# Substitutions in a minibinder against a Psychrobacter cysteine desulfurase

A phenylalanine in a target loop lay at the heart of this site, with side chains from the first and third helices of a 64-residue minibinder gathered around it. The target was a cysteine desulfurase from Psychrobacter, possibly just one domain of it.

Target sequence: MGNVTNLDDEKWMKQIWNWADKAYIDESIIPRELKKLLELKEINISHNDDIKNIPESIGNLKNLERFILVGTNVKKLPNSIGHLVNLKFLYISYVEKLTDFPESIGNLKNLEHLS

Starting binder: MSFLEVVKEFDKKNPGLSSVEEAREWLTEQFAKMKPKSEEEIERNEKNIKILLDVYENIKALNQ

Predicted complex (target, then binder):
């Protein structure tokens, strides 16, 4: 369990929450409470046309195991995705604007599926 | 064939590949089938192949 104890945590949290608000991502998917956000193991933001990017601050979600962004308008994955050391599943089907990966994907030692 | 189709098919193919060399050969063939038309596209494909081989090696390490 992670704790929020400094200004750096405040900055990355606000970036995620601002992104979620702009993309109309419900609280059940991206909690607006820090403790719940830090404990998050799955994000499913599939079939959301308002999602055009993933913020670099996503890499702070260290407990994330499943990241599902099927059918979004994302053009590139953030370099910080390689910080998601517990990520087991990255599901990107039908993200038709995506043409390449950041090199940091190779850092995902626990990744079981990339599909 | 598109980039994402190669990724999806590679995920399915991965368990049946016996070596990094075999994986590289398969991936190279798939990206060639996309008929890249520019130096930028060719370079992007080469980078993607390297990254997918890193993923292949990570998955194999988990299974050993």
């Amino acid at each position: 369990m992670g704790n929020v104890t400094n200004l750096d945590d405040e900055k990355w949290m606000k970036q995620i929450w601002n992104w979620a608000d702009k993309a109309y991502i419900d609280e059940s998917i991206i909690p607006r409470e820090l403790k719940k956000l830090l404990e998050l193991k799955e994000i499913n933001i599939s079939h959301n046309d308002d999602i055009k990017n993933i913020p670099e601050s996503i890499g702070n979600l260290k407990n994330l195991e499943r990241f599902i962004l099927v059918g979004t308008n994302v053009k590139k994955l953030p370099n910080s995705i390689g910080h998601l050391v517990n990520l087991k599943f990255l599901y990107i089907s039908y993200v038709e604007k995506l043409t390449d990966f950041p090199e940091s994907i190779g850092n995902l030692k626990n990744l079981e599926h990339l599909s | 064939m598109s980039f994402l189709e190669v990724v999806k098919e590679f995920d399915k193919k991965n368990p049946g590949l016996s070596s990094v060399e075999e994986a590289r050969e398969w991936l190279t063939e798939q990206f060639a089938k996309m008929k890249p038309k520019s130096e930028e596209e060719i370079e992007r494909n080469e980078k993607n192949i390297k990254i997918l081989l890193d993923v292949y090696e990570n998955i194999k390490a988990l299974n050993q």

All structures were predicted, and each substitution's effect was inferred from the modelled interface rather than measured. Each design was built on and compared with the best so far, called the template. Below, residues numbered 92 and above belong to the target, and lower numbers to the binder.

## F3Y

With F3Y, computed binding went down sharply. Phe3, in the first helix, had rested against Leu98, Thr99, Asp100 and Phe101, whereas the tyrosine version yielded no reliable complex. The added hydroxyl may have lacked room or a hydrogen-bonding partner.

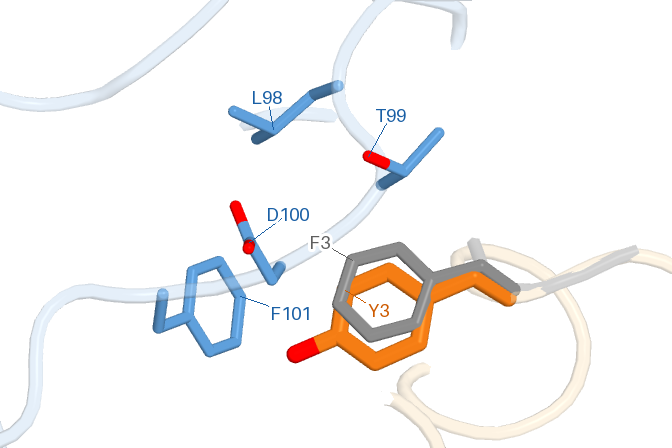
F3Y beside target Leu98, Thr99, Asp100 and Phe101, with the old side chain gray, the new one orange and the target's residues blue. In every panel, a dashed line is a polar contact in that particular model; the discussion ignores those that don't recur across predictions.

## D11Y

D11Y was a poorer predicted binder. Asp11, further along the first helix, had hydrogen-bonded to His113 and lain along the strand from His113 to Ser115. Tyrosine touched only Leu114, and a few packing contacts shifted elsewhere. A bulky ring apparently could not replace the short polar link.

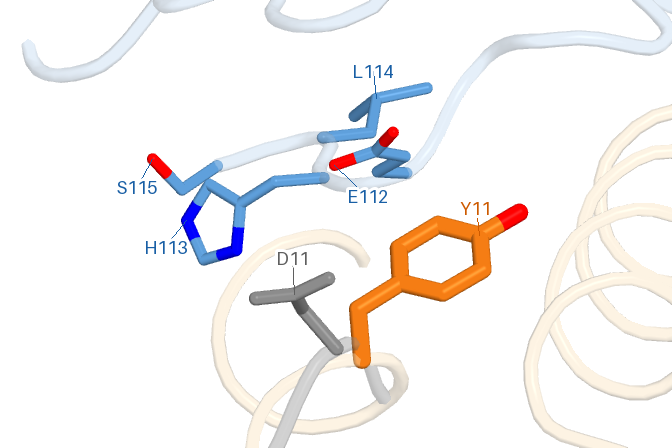
D11Y with target His113, Leu114 and Ser115.

## L4K

Computed binding went down steeply with L4K. Leu4 had covered Ile92, Tyr94 and Val95. Lysine kept Tyr94 and formed a salt bridge with Glu96, but left Ile92 and Val95, while Asp11 lost its packing against His113. An exposed ion pair was probably a poor trade for nonpolar contact.

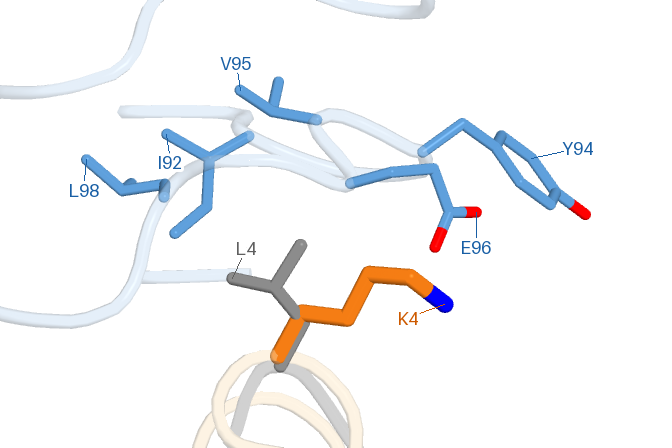
L4K with target Ile92, Tyr94, Val95 and Glu96.

## R44N

R44N gave a poorer predicted binder. From the third helix, Arg44 had lain against Thr99 and Asp100, which the shorter asparagine only grazed, and Asp11 again stopped packing against His113. Arginine's reach likely mattered, and perhaps its positive charge near Asp100.

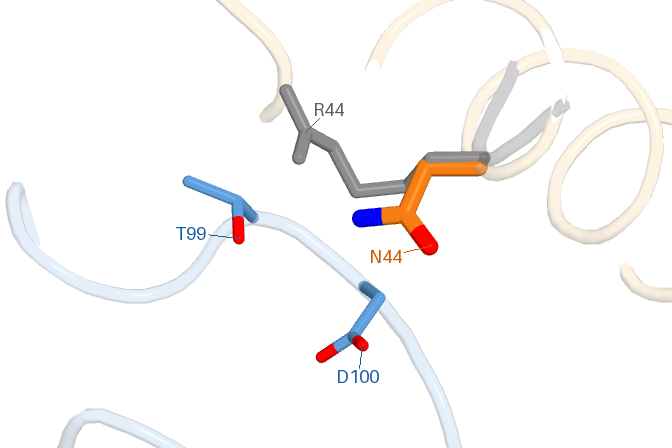
R44N with target Thr99 and Asp100.

## V7I+L62M

V7I+L62M sent computed binding far down. Val7 had sat against Phe101 and Leu114, and Leu62, near the binder's end, against Asn110. No trustworthy arrangement emerged for the new pair. Isoleucine may have crowded the central hydrophobic patch, but neither substitution was tested alone.

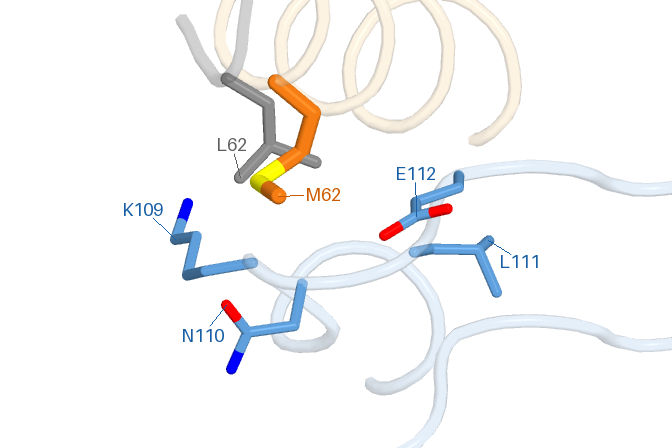
The L62M substitution with target Lys109, Asn110, Leu111 and Glu112.

## G16K+Q30M

With G16K+Q30M, computed binding went up, and this design became the template. Neither position, in the first and second helices respectively, touched the target consistently before or after, so contacts did not explain the gain. Replacing a flexible glycine might have steadied the fold, though either substitution could have been responsible.

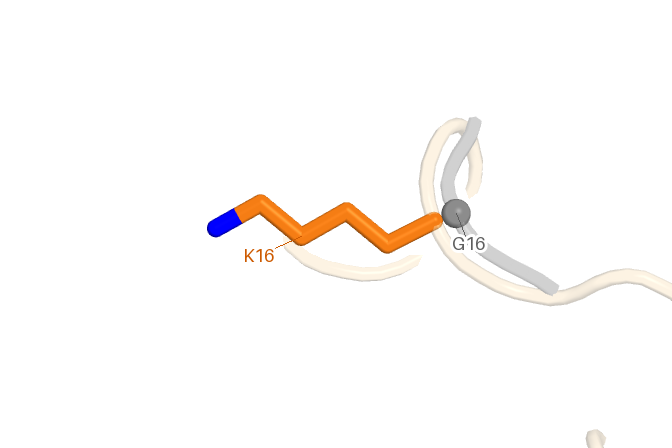
G16K, with no target residue near enough to draw.

## M1P

M1P was a better predicted binder and was carried forward. Neither methionine nor proline made lasting target contact from the binder's N-terminal loop. Proline might have stiffened the approach to the first helix, but the contacts offered no explanation.

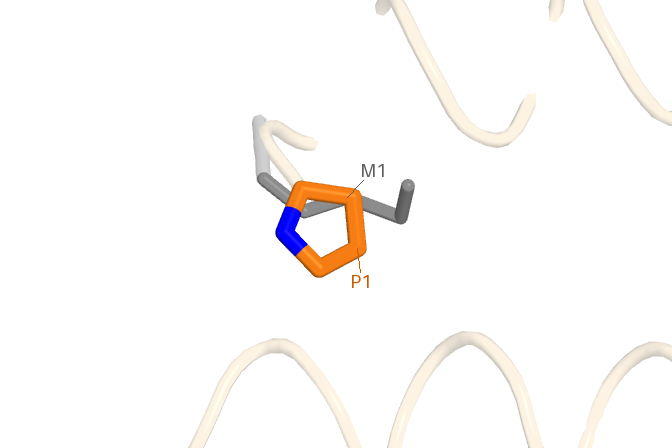
M1P, with no target residue within drawing distance.

## N58D

For N58D, computed binding went down drastically. Asn58, in the third helix, had hydrogen-bonded to Lys109 and the backbones of Gly106 and Leu108. With aspartate, the binder could not be placed with confidence. Asparagine's amide can donate hydrogen bonds to backbone carbonyls and a carboxylate cannot, which plausibly outweighed any attraction to Lys109.

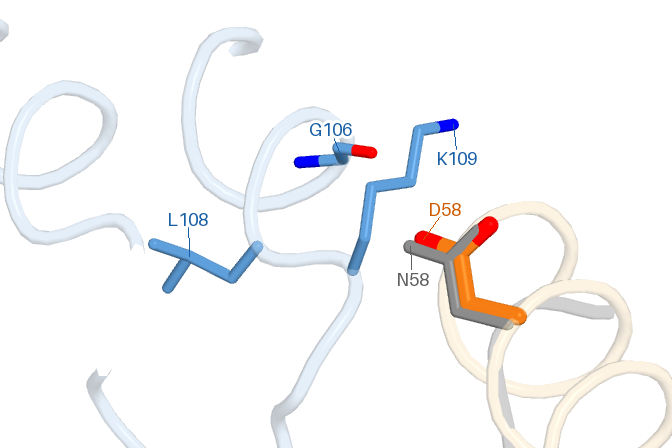
N58D laid onto the earlier design's pose, with target Gly106, Leu108 and Lys109.

## D11G

D11G made a much poorer predicted binder. In this template, Asp11 hydrogen-bonded to the Leu114 backbone as well as His113. Glycine merely brushed Leu114, and new packing by Val55 and Leu62 did not compensate. Besides removing the polar links, glycine may have loosened the helix.

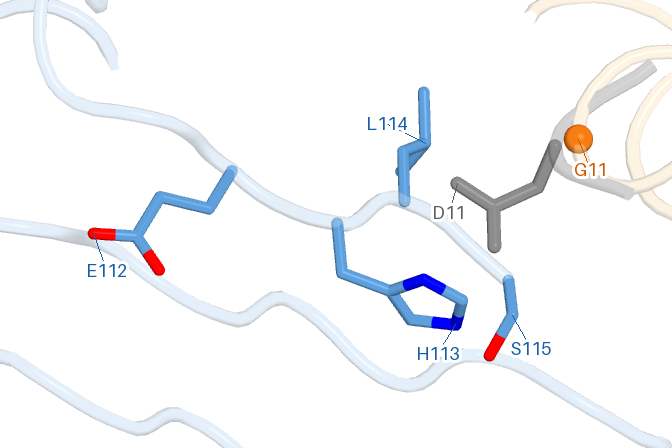
D11G with target His113, Leu114 and Ser115.

## D11S+V55M

Computed binding went down a long way with D11S+V55M. Serine lost the hydrogen bonds of Asp11 and hardly reached Leu114. In the third helix, methionine settled against Phe101, Ile105 and Leu114, where Val55 had made only light contact, but Leu4, Ile51 and Asn58 each gave up an interaction. Losing Asp11 fitted the earlier results, although methionine's share remained unknown.

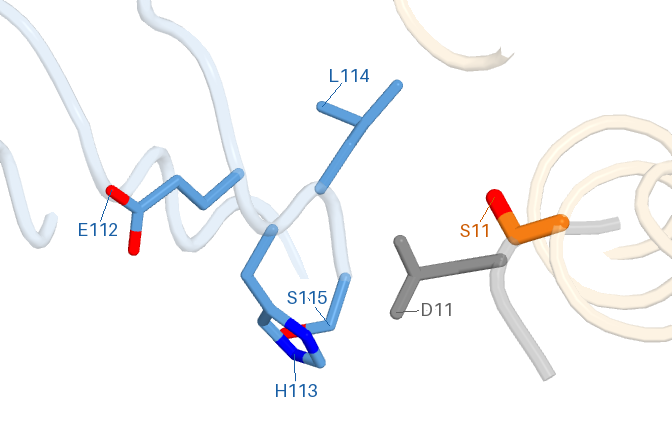
The D11S substitution with target His113, Leu114 and Ser115.

## D54T

D54T left computed binding essentially unchanged and was not kept. Threonine fitted against Gly106, which Asp54 had only skimmed from the third helix, while Asn58 lost its hydrogen bond to the Leu108 backbone. These changes may have cancelled, or both may have mattered little.

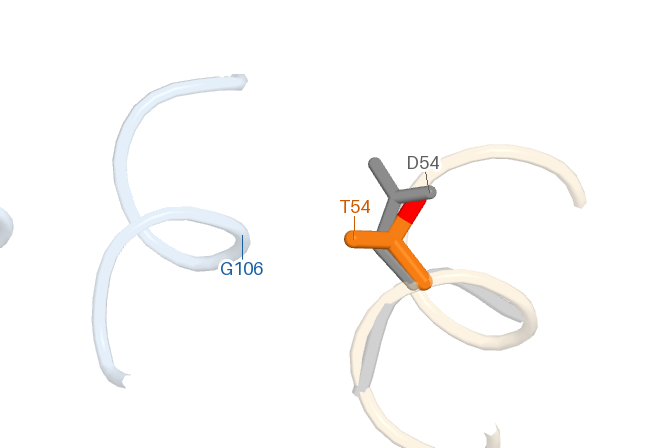
D54T with target Gly106.

## L4Y+L62F

L4Y+L62F was a far poorer predicted binder. Tyr4 lay against Ser93, Tyr94 and Glu96, leaving Ile92 and Val95, and Phe62 met Glu112 instead of Asn110. Val7 and Val55 gained packing, but Asp11 and Asn58 lost backbone hydrogen bonds and Ile51 left Ile105. Either ring could have nudged the helices out of place.

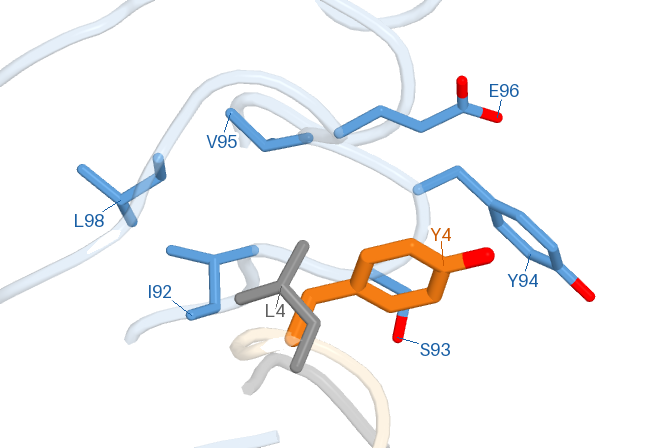
The L4Y substitution with target Ile92, Ser93, Tyr94, Val95 and Glu96.

## L4T

Computed binding went up with L4T, which became the new template. Threonine kept Ile92 and Val95 and exchanged Tyr94 for Leu98. Val55 also closed onto Leu114, while Asn58 released the Leu108 backbone. A compact, branched side chain seemed to suit this nonpolar patch, staying on residues that lysine and tyrosine had both left.

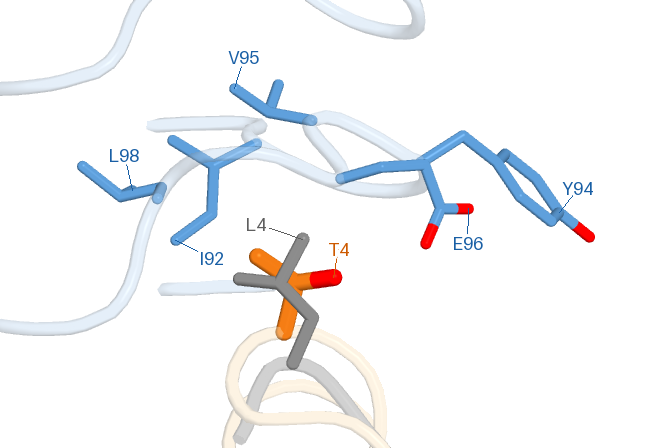
L4T with target Ile92, Tyr94, Val95 and Leu98.

## I51M

I51M produced a poorer predicted binder. Ile51, in the third helix, had contacted Phe101, Glu103 and Ile105, and methionine added Pro102. Val55 reached Ile105 and Asn58 regained Leu108, but Asp11 lost its hydrogen bond to the Leu114 backbone. Despite its wider reach, flexible methionine may have fitted less snugly than isoleucine.

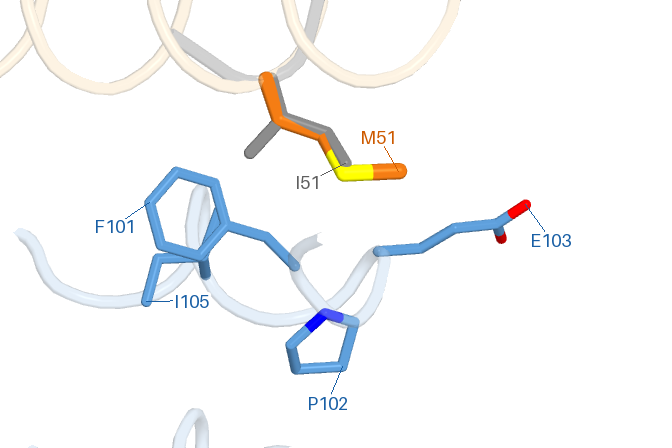
I51M with target Phe101, Pro102, Glu103 and Ile105.

## D11K+V55A

D11K+V55A drove computed binding down heavily. Lysine touched His113 and Ser115 without aspartate's hydrogen bonds, and alanine scarcely reached Leu114, where Val55 had packed. Lys8 and Tyr56 found new hydrogen bonds to Tyr94 and the Leu114 backbone respectively, but Asn58 lost those to Gly106 and Lys109. Both substitutions removed interactions, so their effects could not be separated.

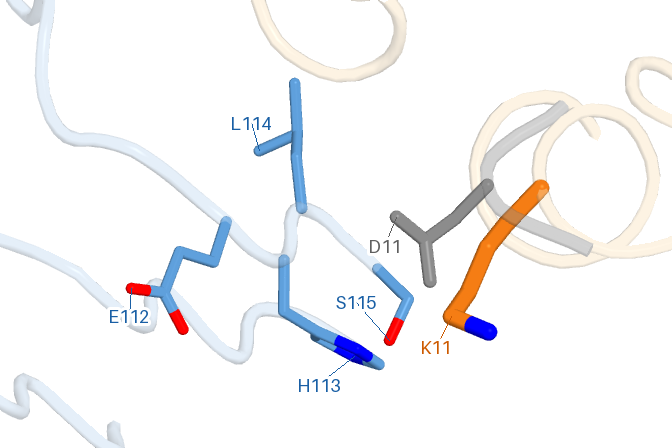
The D11K substitution with target His113, Leu114 and Ser115.

## N48R+L52F

With N48R+L52F, the design became a much poorer predicted binder. In the third helix, Asn48 had hydrogen-bonded to the backbones of Thr99 and Phe101, while Leu52 leaned on Phe101. The modelled complex was too uncertain to assign new contacts. Either larger side chain could have overfilled this space, and arginine was unlikely to reproduce the amide's geometry.

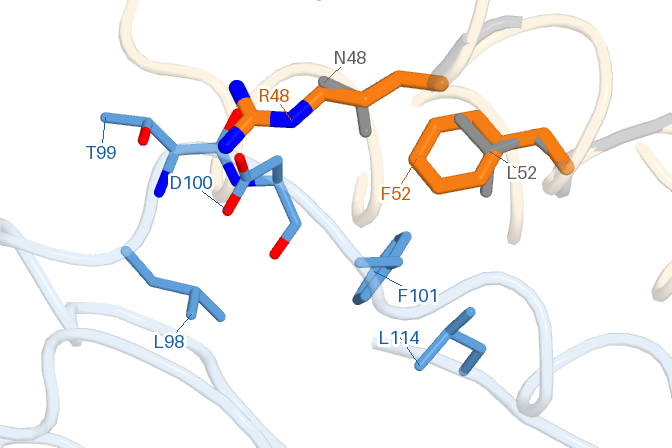
N48R+L52F laid onto the earlier design's pose, with target Thr99, Asp100, Phe101 and Leu114.

## I51Q

Computed binding went down with I51Q. Glutamine kept Phe101 and Ile105 and hydrogen-bonded to the Pro102 backbone. Lys8 and Tyr56 also gained hydrogen bonds, and Lys47 formed a salt bridge with Glu103. However, Asp11 left Leu114 and Asn48 lost its bond to the Phe101 backbone. As with methionine, a longer, more flexible side chain seemed to disturb existing links.

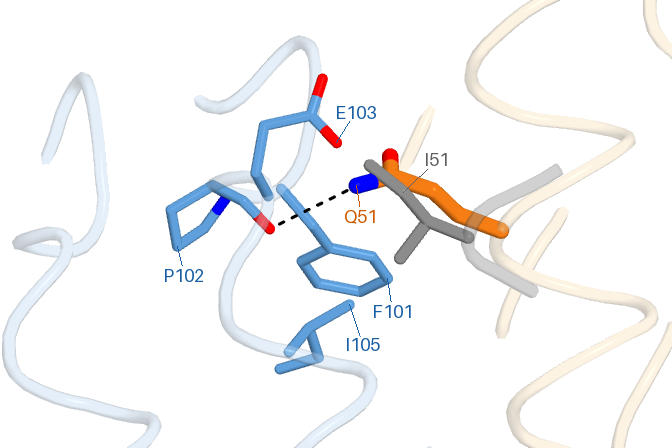
I51Q with target Phe101, Pro102, Glu103 and Ile105.

## What the predictions favored

The best design carried M1P+L4T+G16K+Q30M. It was a far better predicted binder than the start, with a confidently modelled interface, although only Thr4 among the new residues steadily touched the target.

Final binder: PSFTEVVKEFDKKNPKLSSVEEAREWLTEMFAKMKPKSEEEIERNEKNIKILLDVYENIKALNQ

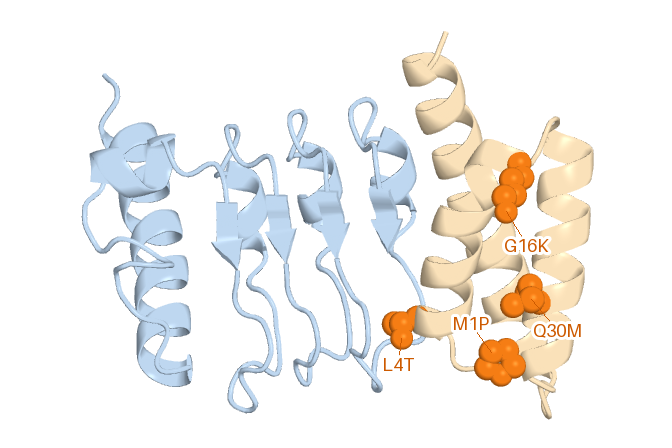
The final complex, with the target pale blue, the binder pale orange and the side chains that differ from the start as orange spheres.

The predictions favored a closely fitted hydrophobic core, with Phe3, Val7, Ile51 and Leu52 around the target's Phe101, and Val7 and Val55 on Leu114. A compact threonine at position 4 suited Ile92, Val95 and Leu98. Preferences at positions 7, 48, 52, 55 and 62 were less certain, since these changed only in pairs.

Around that core, the models favored short polar side chains: Asp11 for His113 and the Leu114 backbone, Asn48 for the Thr99 and Phe101 backbones, and Asn58 for Lys109 and the Gly106 backbone. Position 44 did better with arginine's long reach toward Thr99 and Asp100.

They argued against a hydroxyl on Phe3, long or bulky residues at position 4, flexible ones at 51, a carboxylate at 58 and every tested replacement of Asp11. Extra contacts or salt bridges did not improve predicted binding when the hydrogen bonds or packing of those anchors were given up in exchange.